The chemical problem at this site is how to cover exposed hydrocarbon while accommodating the polar groups around it. The target is an anti-sigma factor antagonist from a Lentisphaerota bacterium, and the surface in question is mostly helical, with valine, leucine, isoleucine and phenylalanine lying among serines, glutamines and charged residues. The binder is a 71-residue minibinder that lays two helices against it. Every structure and outcome here comes from computation, and none is a measured result.

Target sequence: MEIITEKVGTVLKMSIKGRLVVSTTEEFKNALADAVVENQQIVLDLTEMSYIDSSGLGAMVFAQQKLSEKGGELRLAGLQPKPRIVFDITKVYRIFEIFDSVDMAIESFNSNA

Starting binder: SLQEMKFLASVFEISIGGRQKVIDKLEANLDSGEKRHHLPRLQRMRSRFVLLLADAQEYIRKAEIALALNQ

Predicted starting complex, target first:
């Protein structure tokens, strides 16, 4: 699993490449914890994320909670068909704003909070 | 899976508690300033997690019944 971060204006884009599962979740959690300290607007680019399990989902929920406490937001982009099944079964799409593309997610911060 | 849904239910419970703690602090602090206007969003998100927890618990209950019937 590979994590790449890039600042786009006031937004931190965090790109996940590969599998986000129990064996890789600690690296992901650490990256999110660091990002939340310094950023209020984070987009998870899931375009190249091939799989996710409950540990990865849990990490996203906790990061969203931390951002929400600061008045920030976590938004998701590029969710692929296979990982989307996990979002559908768990119904966590109800608590995440999910965009078809990274550009749409980044632009969403320009239109409201 | 059943194990994954049980884990997520615990995550949802923790998130509900954490959000309630923030809500309690904002409601108790009469001069909290700008952060008080975030209160409705926090309450709505807490409510969404309560619904997610209920759905997860129903999934768990149904899955446990199905496992018992297949023994």
């Amino acid at each position: 699993m590979e994590i790449i971060t890039e600042k786009v204006g006031t937004v931190l884009k965090m790109s996940i490449k590969g599998r986000l599962v129990v064996s890789t979740t600690e690296e992901f959690k650490n990256a999110l914890a660091d990002a939340v300290v310094e950023n209020q607007q984070i987009v998870l680019d899931l375009t190249e994320m091939s799989y996710i399990d409950s540990s990865g989902l849990g990490a996203m929920v906790f990061a969203q909670q931390k951002l929400s406490e600061k008045g920030g937001e976590l938004r998701l982009a590029g969710l692929q068909p296979k990982p989307r099944i996990v979002f559908d079964i768990t119904k966590v799409y109800r608590i995440f704003e999910i965009f078809d593309s990274v550009d749409m997610a980044i632009e969403s911060f320009n239109s409201n909070a | 899976s059943l194990q994954e849904m049980k884990f997520l239910a615990s995550v949802f419970e923790i998130s509900i508690g954490g959000r309630q703690k923030v809500i309690d602090k904002l409601e108790a602090n009469l001069d909290s300033g700008e952060k008080r206007h975030h209160l409705p969003r926090l309450q709505r998100m807490r409510s969404r997690f309560v619904l997610l927890l209920a759905d997860a618990q129903e999934y768990i209950r149904k899955a446990e019944i199905a496992l018992a019937l297949n023994q």

Each step is compared with the parent, meaning the best design so far. Swaps are always in the binder.

Step 1 makes L52I, D55A and Y59F on the second helix. L52 rests against target K91, R94 and I95, D55 forms a salt bridge with that same R94, and Y59 has no consistent partner. As for this trio, the binder ends up binding far worse in the prediction. No reliable complex emerges, so there are no new contacts to read. Alanine cannot keep the salt bridge and isoleucine branches closer to the backbone, and either could matter.

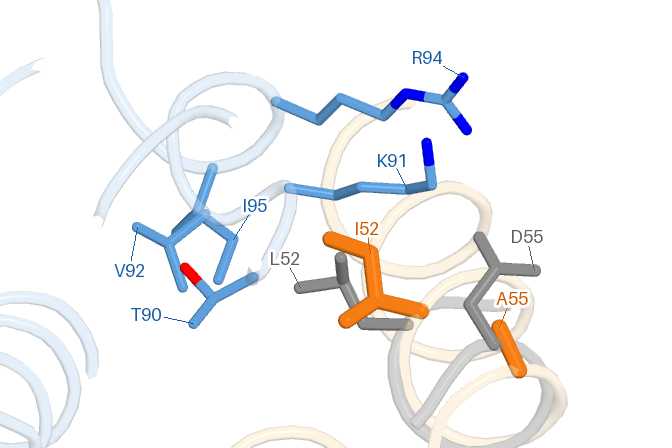
L52I and D55A near target K91, R94 and I95, with old side chains in gray, new ones in orange and target residues in blue. Here and below, any dashes link polar atoms that lie close in one sampled model; some don't hold up in repeat predictions, and the text doesn't count them.

Step 2 tries E4Y, F7H and S15Y on the first helix. E4 and F7 both lean on target S54, with E4 close to the like charge of target D53, while S15 hydrogen-bonds to target Q65. Introduce these swaps and what you get is a steep decline in predicted binding. The binder's placement becomes uncertain. Tyrosine may be too bulky for the serine's spot, outweighing any relief of repulsion.

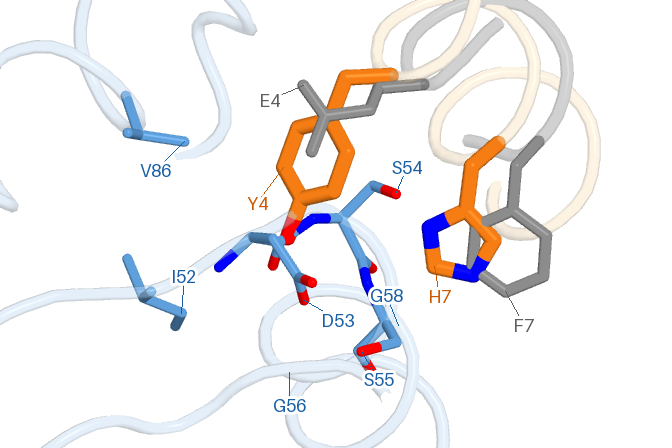
E4Y and F7H beside target D53, S54 and S55, with the variant overlaid on the earlier design's pose.

Step 3 combines F7S, M45R and L52M. F7 covers target S54, and M45 and L52 both touch target I95. Summary for this set: a predicted setback. Without a trustworthy structure I can only infer a cause, perhaps the charged arginine arriving beside an isoleucine or the loss of the aromatic ring.

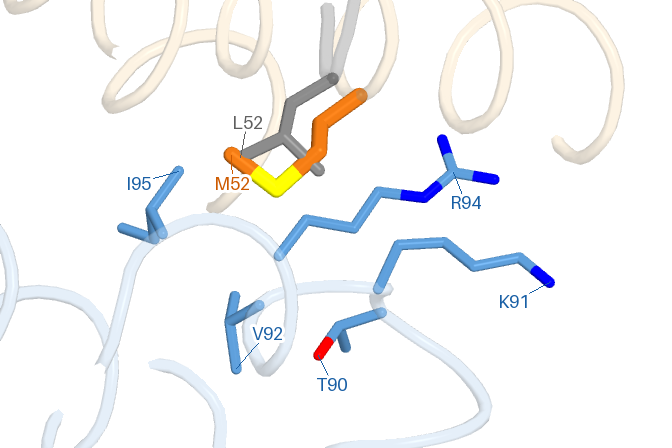
L52M with target K91, R94 and I95.

Step 4 brings F12E, S15E and L52F. F12 lies on target V92, S15 bonds to target Q65, and L52 sits by target I95. As far as binding the target goes, the combination is predicted to be detrimental. The model settles on no clear arrangement. A carboxylate is costly to strip of water against a valine, which makes F12E a suspect, though it is not tested alone.

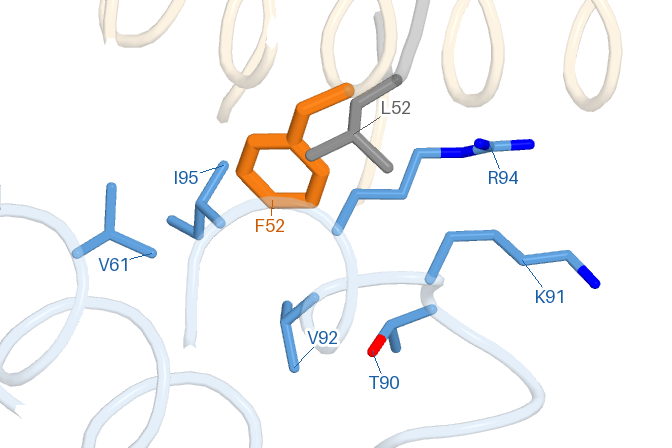
L52F among target V61, K91, V92, R94 and I95.

Step 5 is S15I, V22Q and L52G, replacing the residues that meet target Q65, target E69 and the target's K91/R94/I95 cluster, respectively. Should these be adopted, the target is expected to be held much more weakly. Again the docking is unresolved. Isoleucine cannot supply the serine's hydrogen bond, and glycine both removes a packing side chain and tends to loosen a helix.

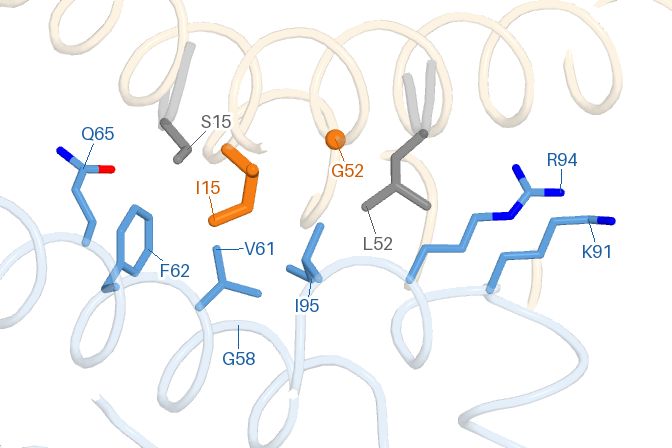
L52G and S15I near target Q65, K91, R94 and I95, with the variant superimposed on the earlier design's pose.

Step 6 makes E4K, F12E and I14A. E4 neighbors target D53 and S54, F12 touches target V92, and I14 touches target F62. As for these three, the modelled binder ends up binding far worse. No dependable pose shows whether the lysine reaches the aspartate. If the charge reversal helps at all, giving up hydrophobic surface at the other positions may swamp it.

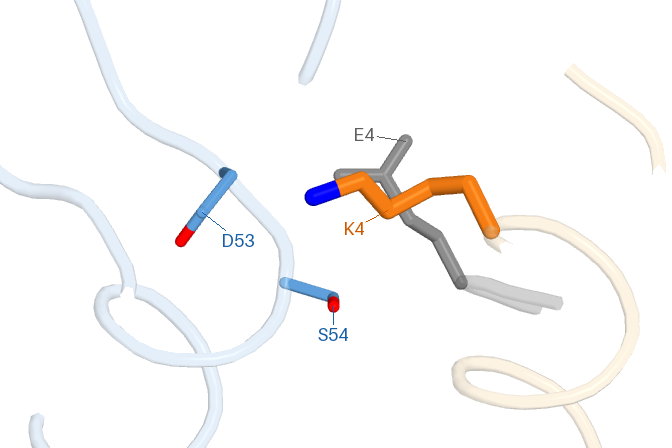
E4K beside target D53 and S54, with the variant placed on the earlier design's pose.

Step 7 tests F7Q, I14V and F49T. F7 meets target S54, I14 meets target F62, and F49 spans target V61 and I95. Introduce the set and what you get is a decline in computed binding. The geometry is too uncertain to interpret, but every swap shrinks a nonpolar side chain, and threonine probably cannot span the gap that the F49 ring fills.

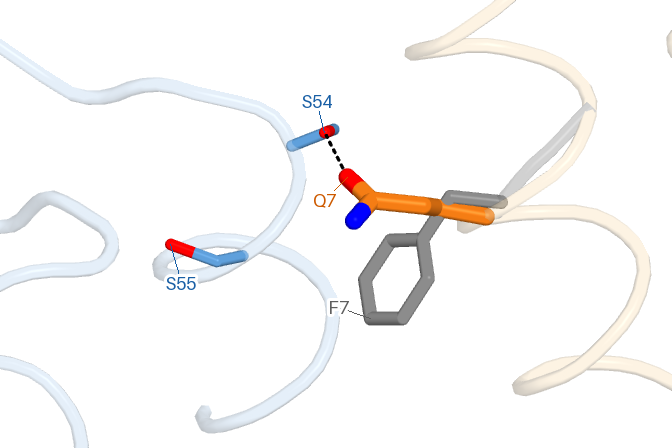
F7Q next to target S54 and S55.

Step 8 is F49Y alone, adding a hydroxyl to the ring that lies on target V61 and I95. Summary for F49Y: a neutral change in predicted binding. Tyrosine keeps that packing and adds contact and a hydrogen bond with target Q64. The bond may only repay the cost of taking the hydroxyl out of water. The parent stays as it is.

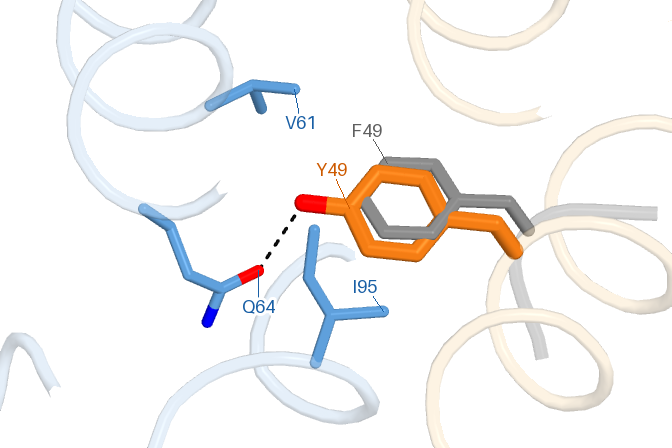
F49Y with target V61, Q64 and I95.

Step 9 installs G18H, R48W and L52W. G18 only grazes target Q65 and R48 only brushes target R94 and I95, whereas L52 packs properly there. As far as binding the target goes, this group is computed to be detrimental. It yields no convincing complex. Tryptophans one helical turn apart could crowd the same stretch of target.

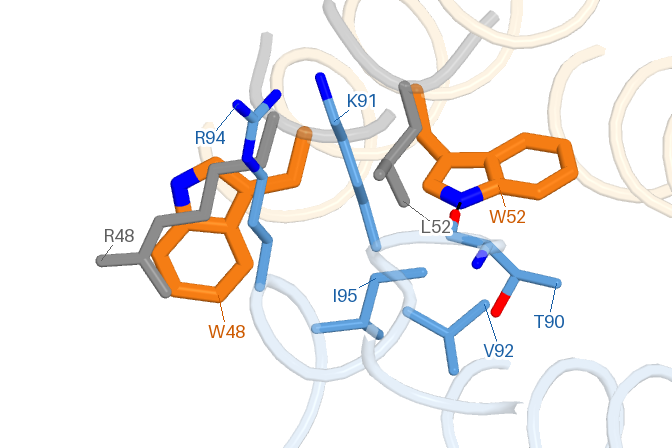
L52W and R48W near target K91, R94 and I95.

Step 10 is the single swap V11D. V11 nestles against target G58, V61 and F62. Should V11D be adopted, the prediction is that the target will be held far more weakly. The model loses its defined binding mode, and here one swap is responsible. The likely reason is that aspartate would bury a charge on a nonpolar patch with nothing to pair with it.

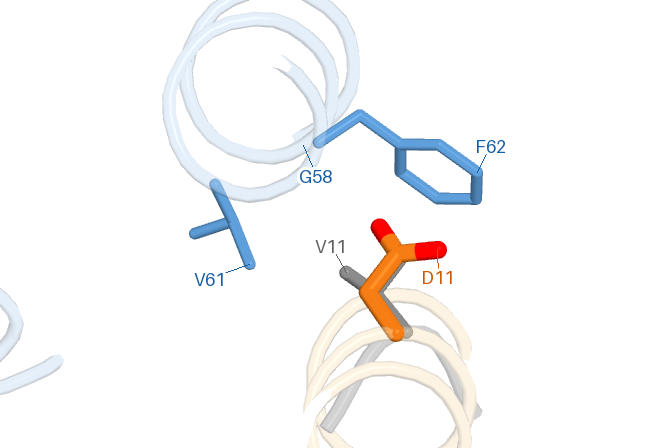
V11D facing target G58, V61 and F62.

Step 11 combines G18K, G33P and F49Y. G18 hardly reaches target Q65, G33 has no regular target contact, and F49 lies on target V61 and I95. As for this combination, the binder ends up with far better predicted binding. K18 now packs on target Q65, and Y49 keeps the ring's contacts while hydrogen-bonding to target Q64, which binder M45 also comes to touch. P33 stays off the interface. Since F49Y alone is neutral, the gain presumably involves the other swaps, and replacing flexible glycines may steady the fold. All three are carried forward in the new parent.

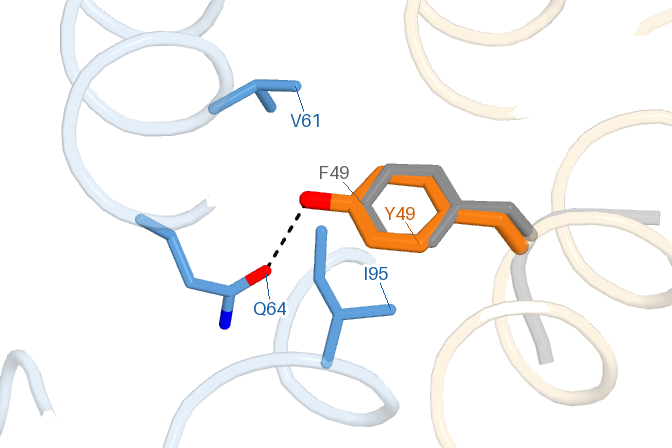
F49Y alongside target V61, Q64 and I95.

Step 12 is P40R, at a second-helix position with no lasting target contact. Introduce P40R and what you get is an improvement in modelled binding. The arginine finds no steady partner either, and binder R19 stops packing on target Q65, so the contacts do not explain the gain. Removing a proline from within a helix may simply make it more regular. R40 joins the parent.

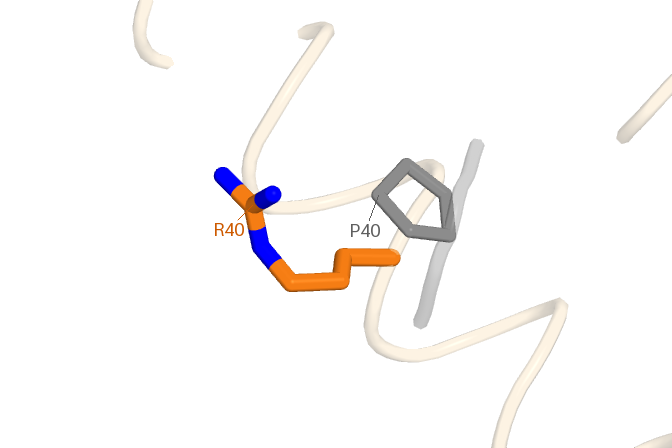
P40R, with no target residue near enough to be drawn.

Step 13 makes R19M, replacing an arginine that hydrogen-bonds to target Q64 and S68. Summary for R19M: a predicted improvement. Methionine packs on target Q65, binder S15 packs against and bonds to that glutamine, and binder F12 reaches target V61. A like-charge approach between binder K18 and target K66 disappears, as do the Y49 bond to target Q64 and the V11 contact with target G58. An uncharged, flexible chain may let the helix seat better, which seems worth more than the arginine's bonds. M19 is kept.

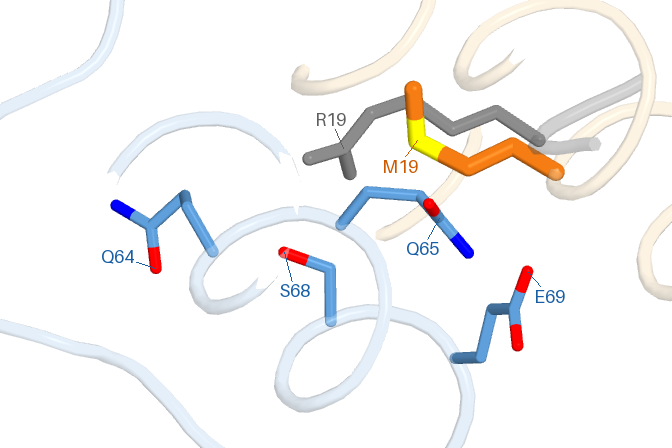
R19M near target Q64, Q65, S68 and E69.

Step 14 enlarges the ring on target S54 with F7W. As far as binding the target goes, F7W is predicted to be neutral. Tryptophan extends to target S55 and G58, but binder L8 loses touch with target L57. One contact appears to be traded for another, and the parent keeps F7.

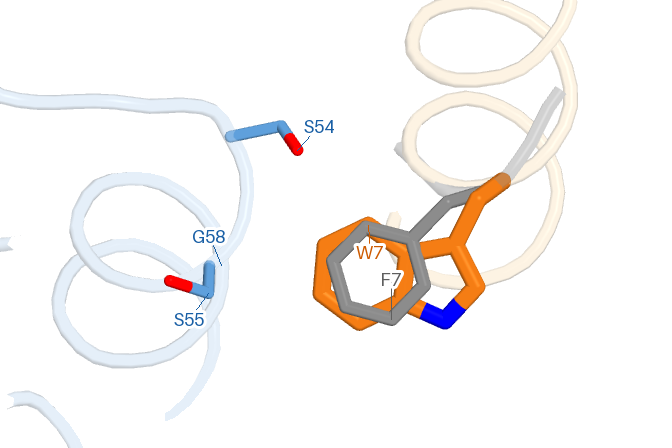
F7W over target S54, S55 and G58.

Step 15 tries M19K, H38K and M45F. M19 rests on target Q65, and M45 on target Q64, S68 and I95. H38 hydrogen-bonds to the target backbone at S68, E69 and G71 and lies against target K70. Should these swaps be adopted, the target is predicted to be held much more weakly. K19 bonds to target Q65, but neither K38 nor F45 keeps a stable contact. Binder E4, S15 and R41 also lose their hydrogen bonds to target S54, Q65 and the G71 backbone. The second helix seems to lose its footing, though the blame cannot be divided among the swaps.

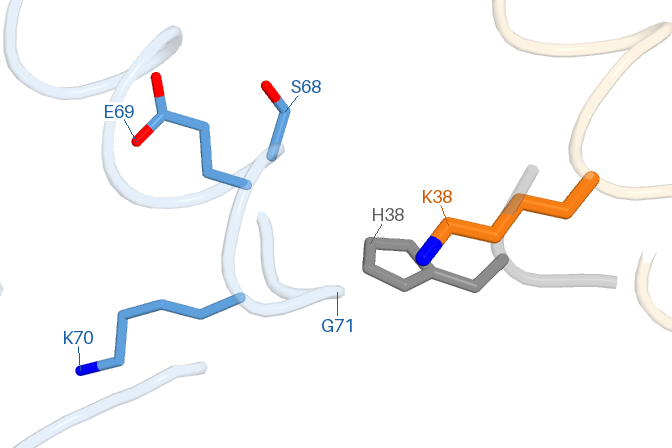
H38K by target S68, E69, K70 and G71.

Step 16 is L42Y, where leucine sits on target S68 and E69. As for L42Y, the binder ends up binding worse in the model. Tyrosine touches the same residues and binder V11 regains target G58, but H38 comes off target K70, and E4 and S15 lose their bonds to target S54 and Q65. The larger ring probably nudges the whole binder out of register, so L42 stays.

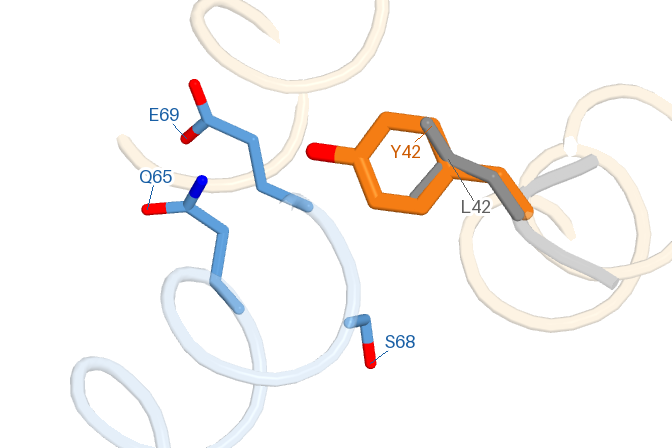
L42Y against target Q65, S68 and E69.

Step 17 makes G17A, K18A and Y49F. G17 has no settled partner and K18 packs on target Q65. Y49 contacts target V61, Q64, Q65 and I95, and bonds to the backbone of V61 and Q65. Introduce these and what you get is no real shift in predicted binding. F49 retains target V61, Q65 and I95, A18 only skims target Q65 and E69, A17 stays clear, and M19 slips off target Q65. Neither the hydroxyl nor the lysine looks essential, although helix-friendly alanines could be masking a loss. The parent is unchanged.

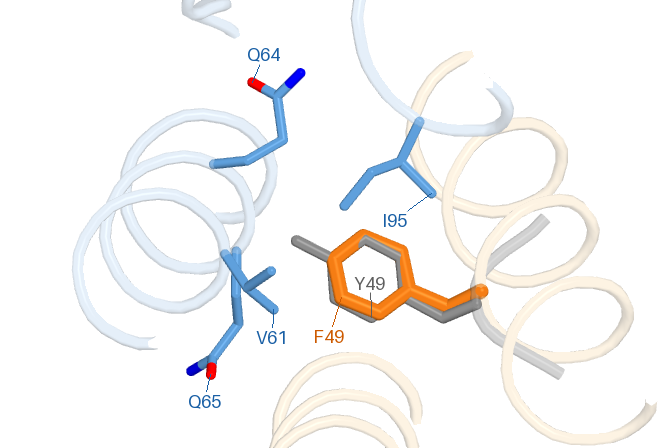
Y49F with target V61, Q64, Q65 and I95.

Step 18 is I14N, at the isoleucine touching target F62. Summary for I14N: neutral, by prediction. Asparagine makes no persistent contact, while binder H38 adds packing on target G71. Position 14 is probably peripheral enough for a polar side chain to face water. The swap is not adopted.

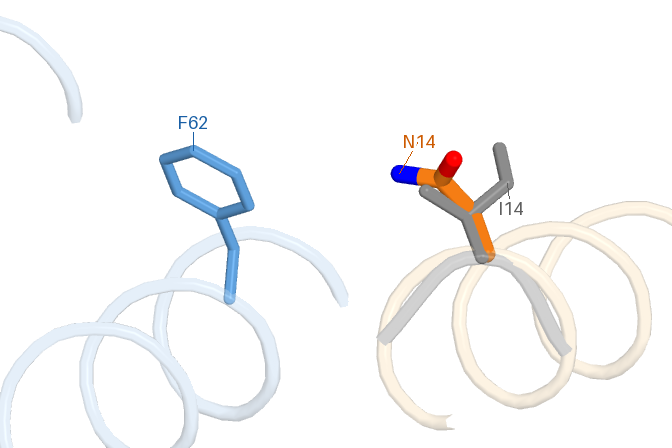
I14N beside target F62.

The best design overall is the parent from step 13, carrying G18K, R19M, G33P, P40R and F49Y. It is predicted to bind far better than the start, with a confidently modelled interface.

Final binder: SLQEMKFLASVFEISIGKMQKVIDKLEANLDSPEKRHHLRRLQRMRSRYVLLLADAQEYIRKAEIALALNQ

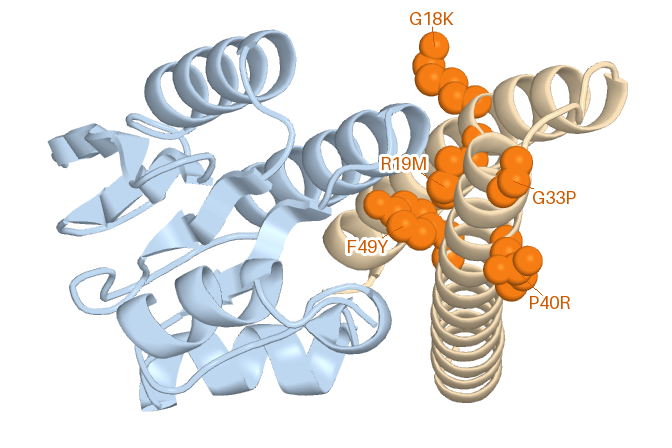
The whole final complex, with the target in pale blue, the binder in pale orange and side chains that differ from the start as orange spheres.

So what does this target want? The predictions favor a nonpolar center, with binder V11 on target V61 and F62, flanked by L8 and F12, and an aromatic ring at 49 across target V61 and I95. Phenylalanine and tyrosine serve about equally there. Around target Q65 they favor uncharged methionine over arginine at 19, and the best design keeps a small hydrogen-bonding serine at 15.

On the second helix, the favored design uses H38 and R41 to bond to the target backbone around G71, with R41 also pairing with target E73. Leucine suits position 42, M45 and L52 cover target I95, and D55 forms a salt bridge with target R94. Apart from L42, support for these comes from modelled contacts or grouped swaps, so it is less firm.

The clearest things to avoid are an acidic side chain at 11, tyrosine's bulk at 42 and proline at 40. Positions 7 and 14 each tolerate a substitution without predicted benefit. Extra contacts do not automatically pay, and the predictions can also favor changes away from the interface, plausibly because they steady the helices that present it.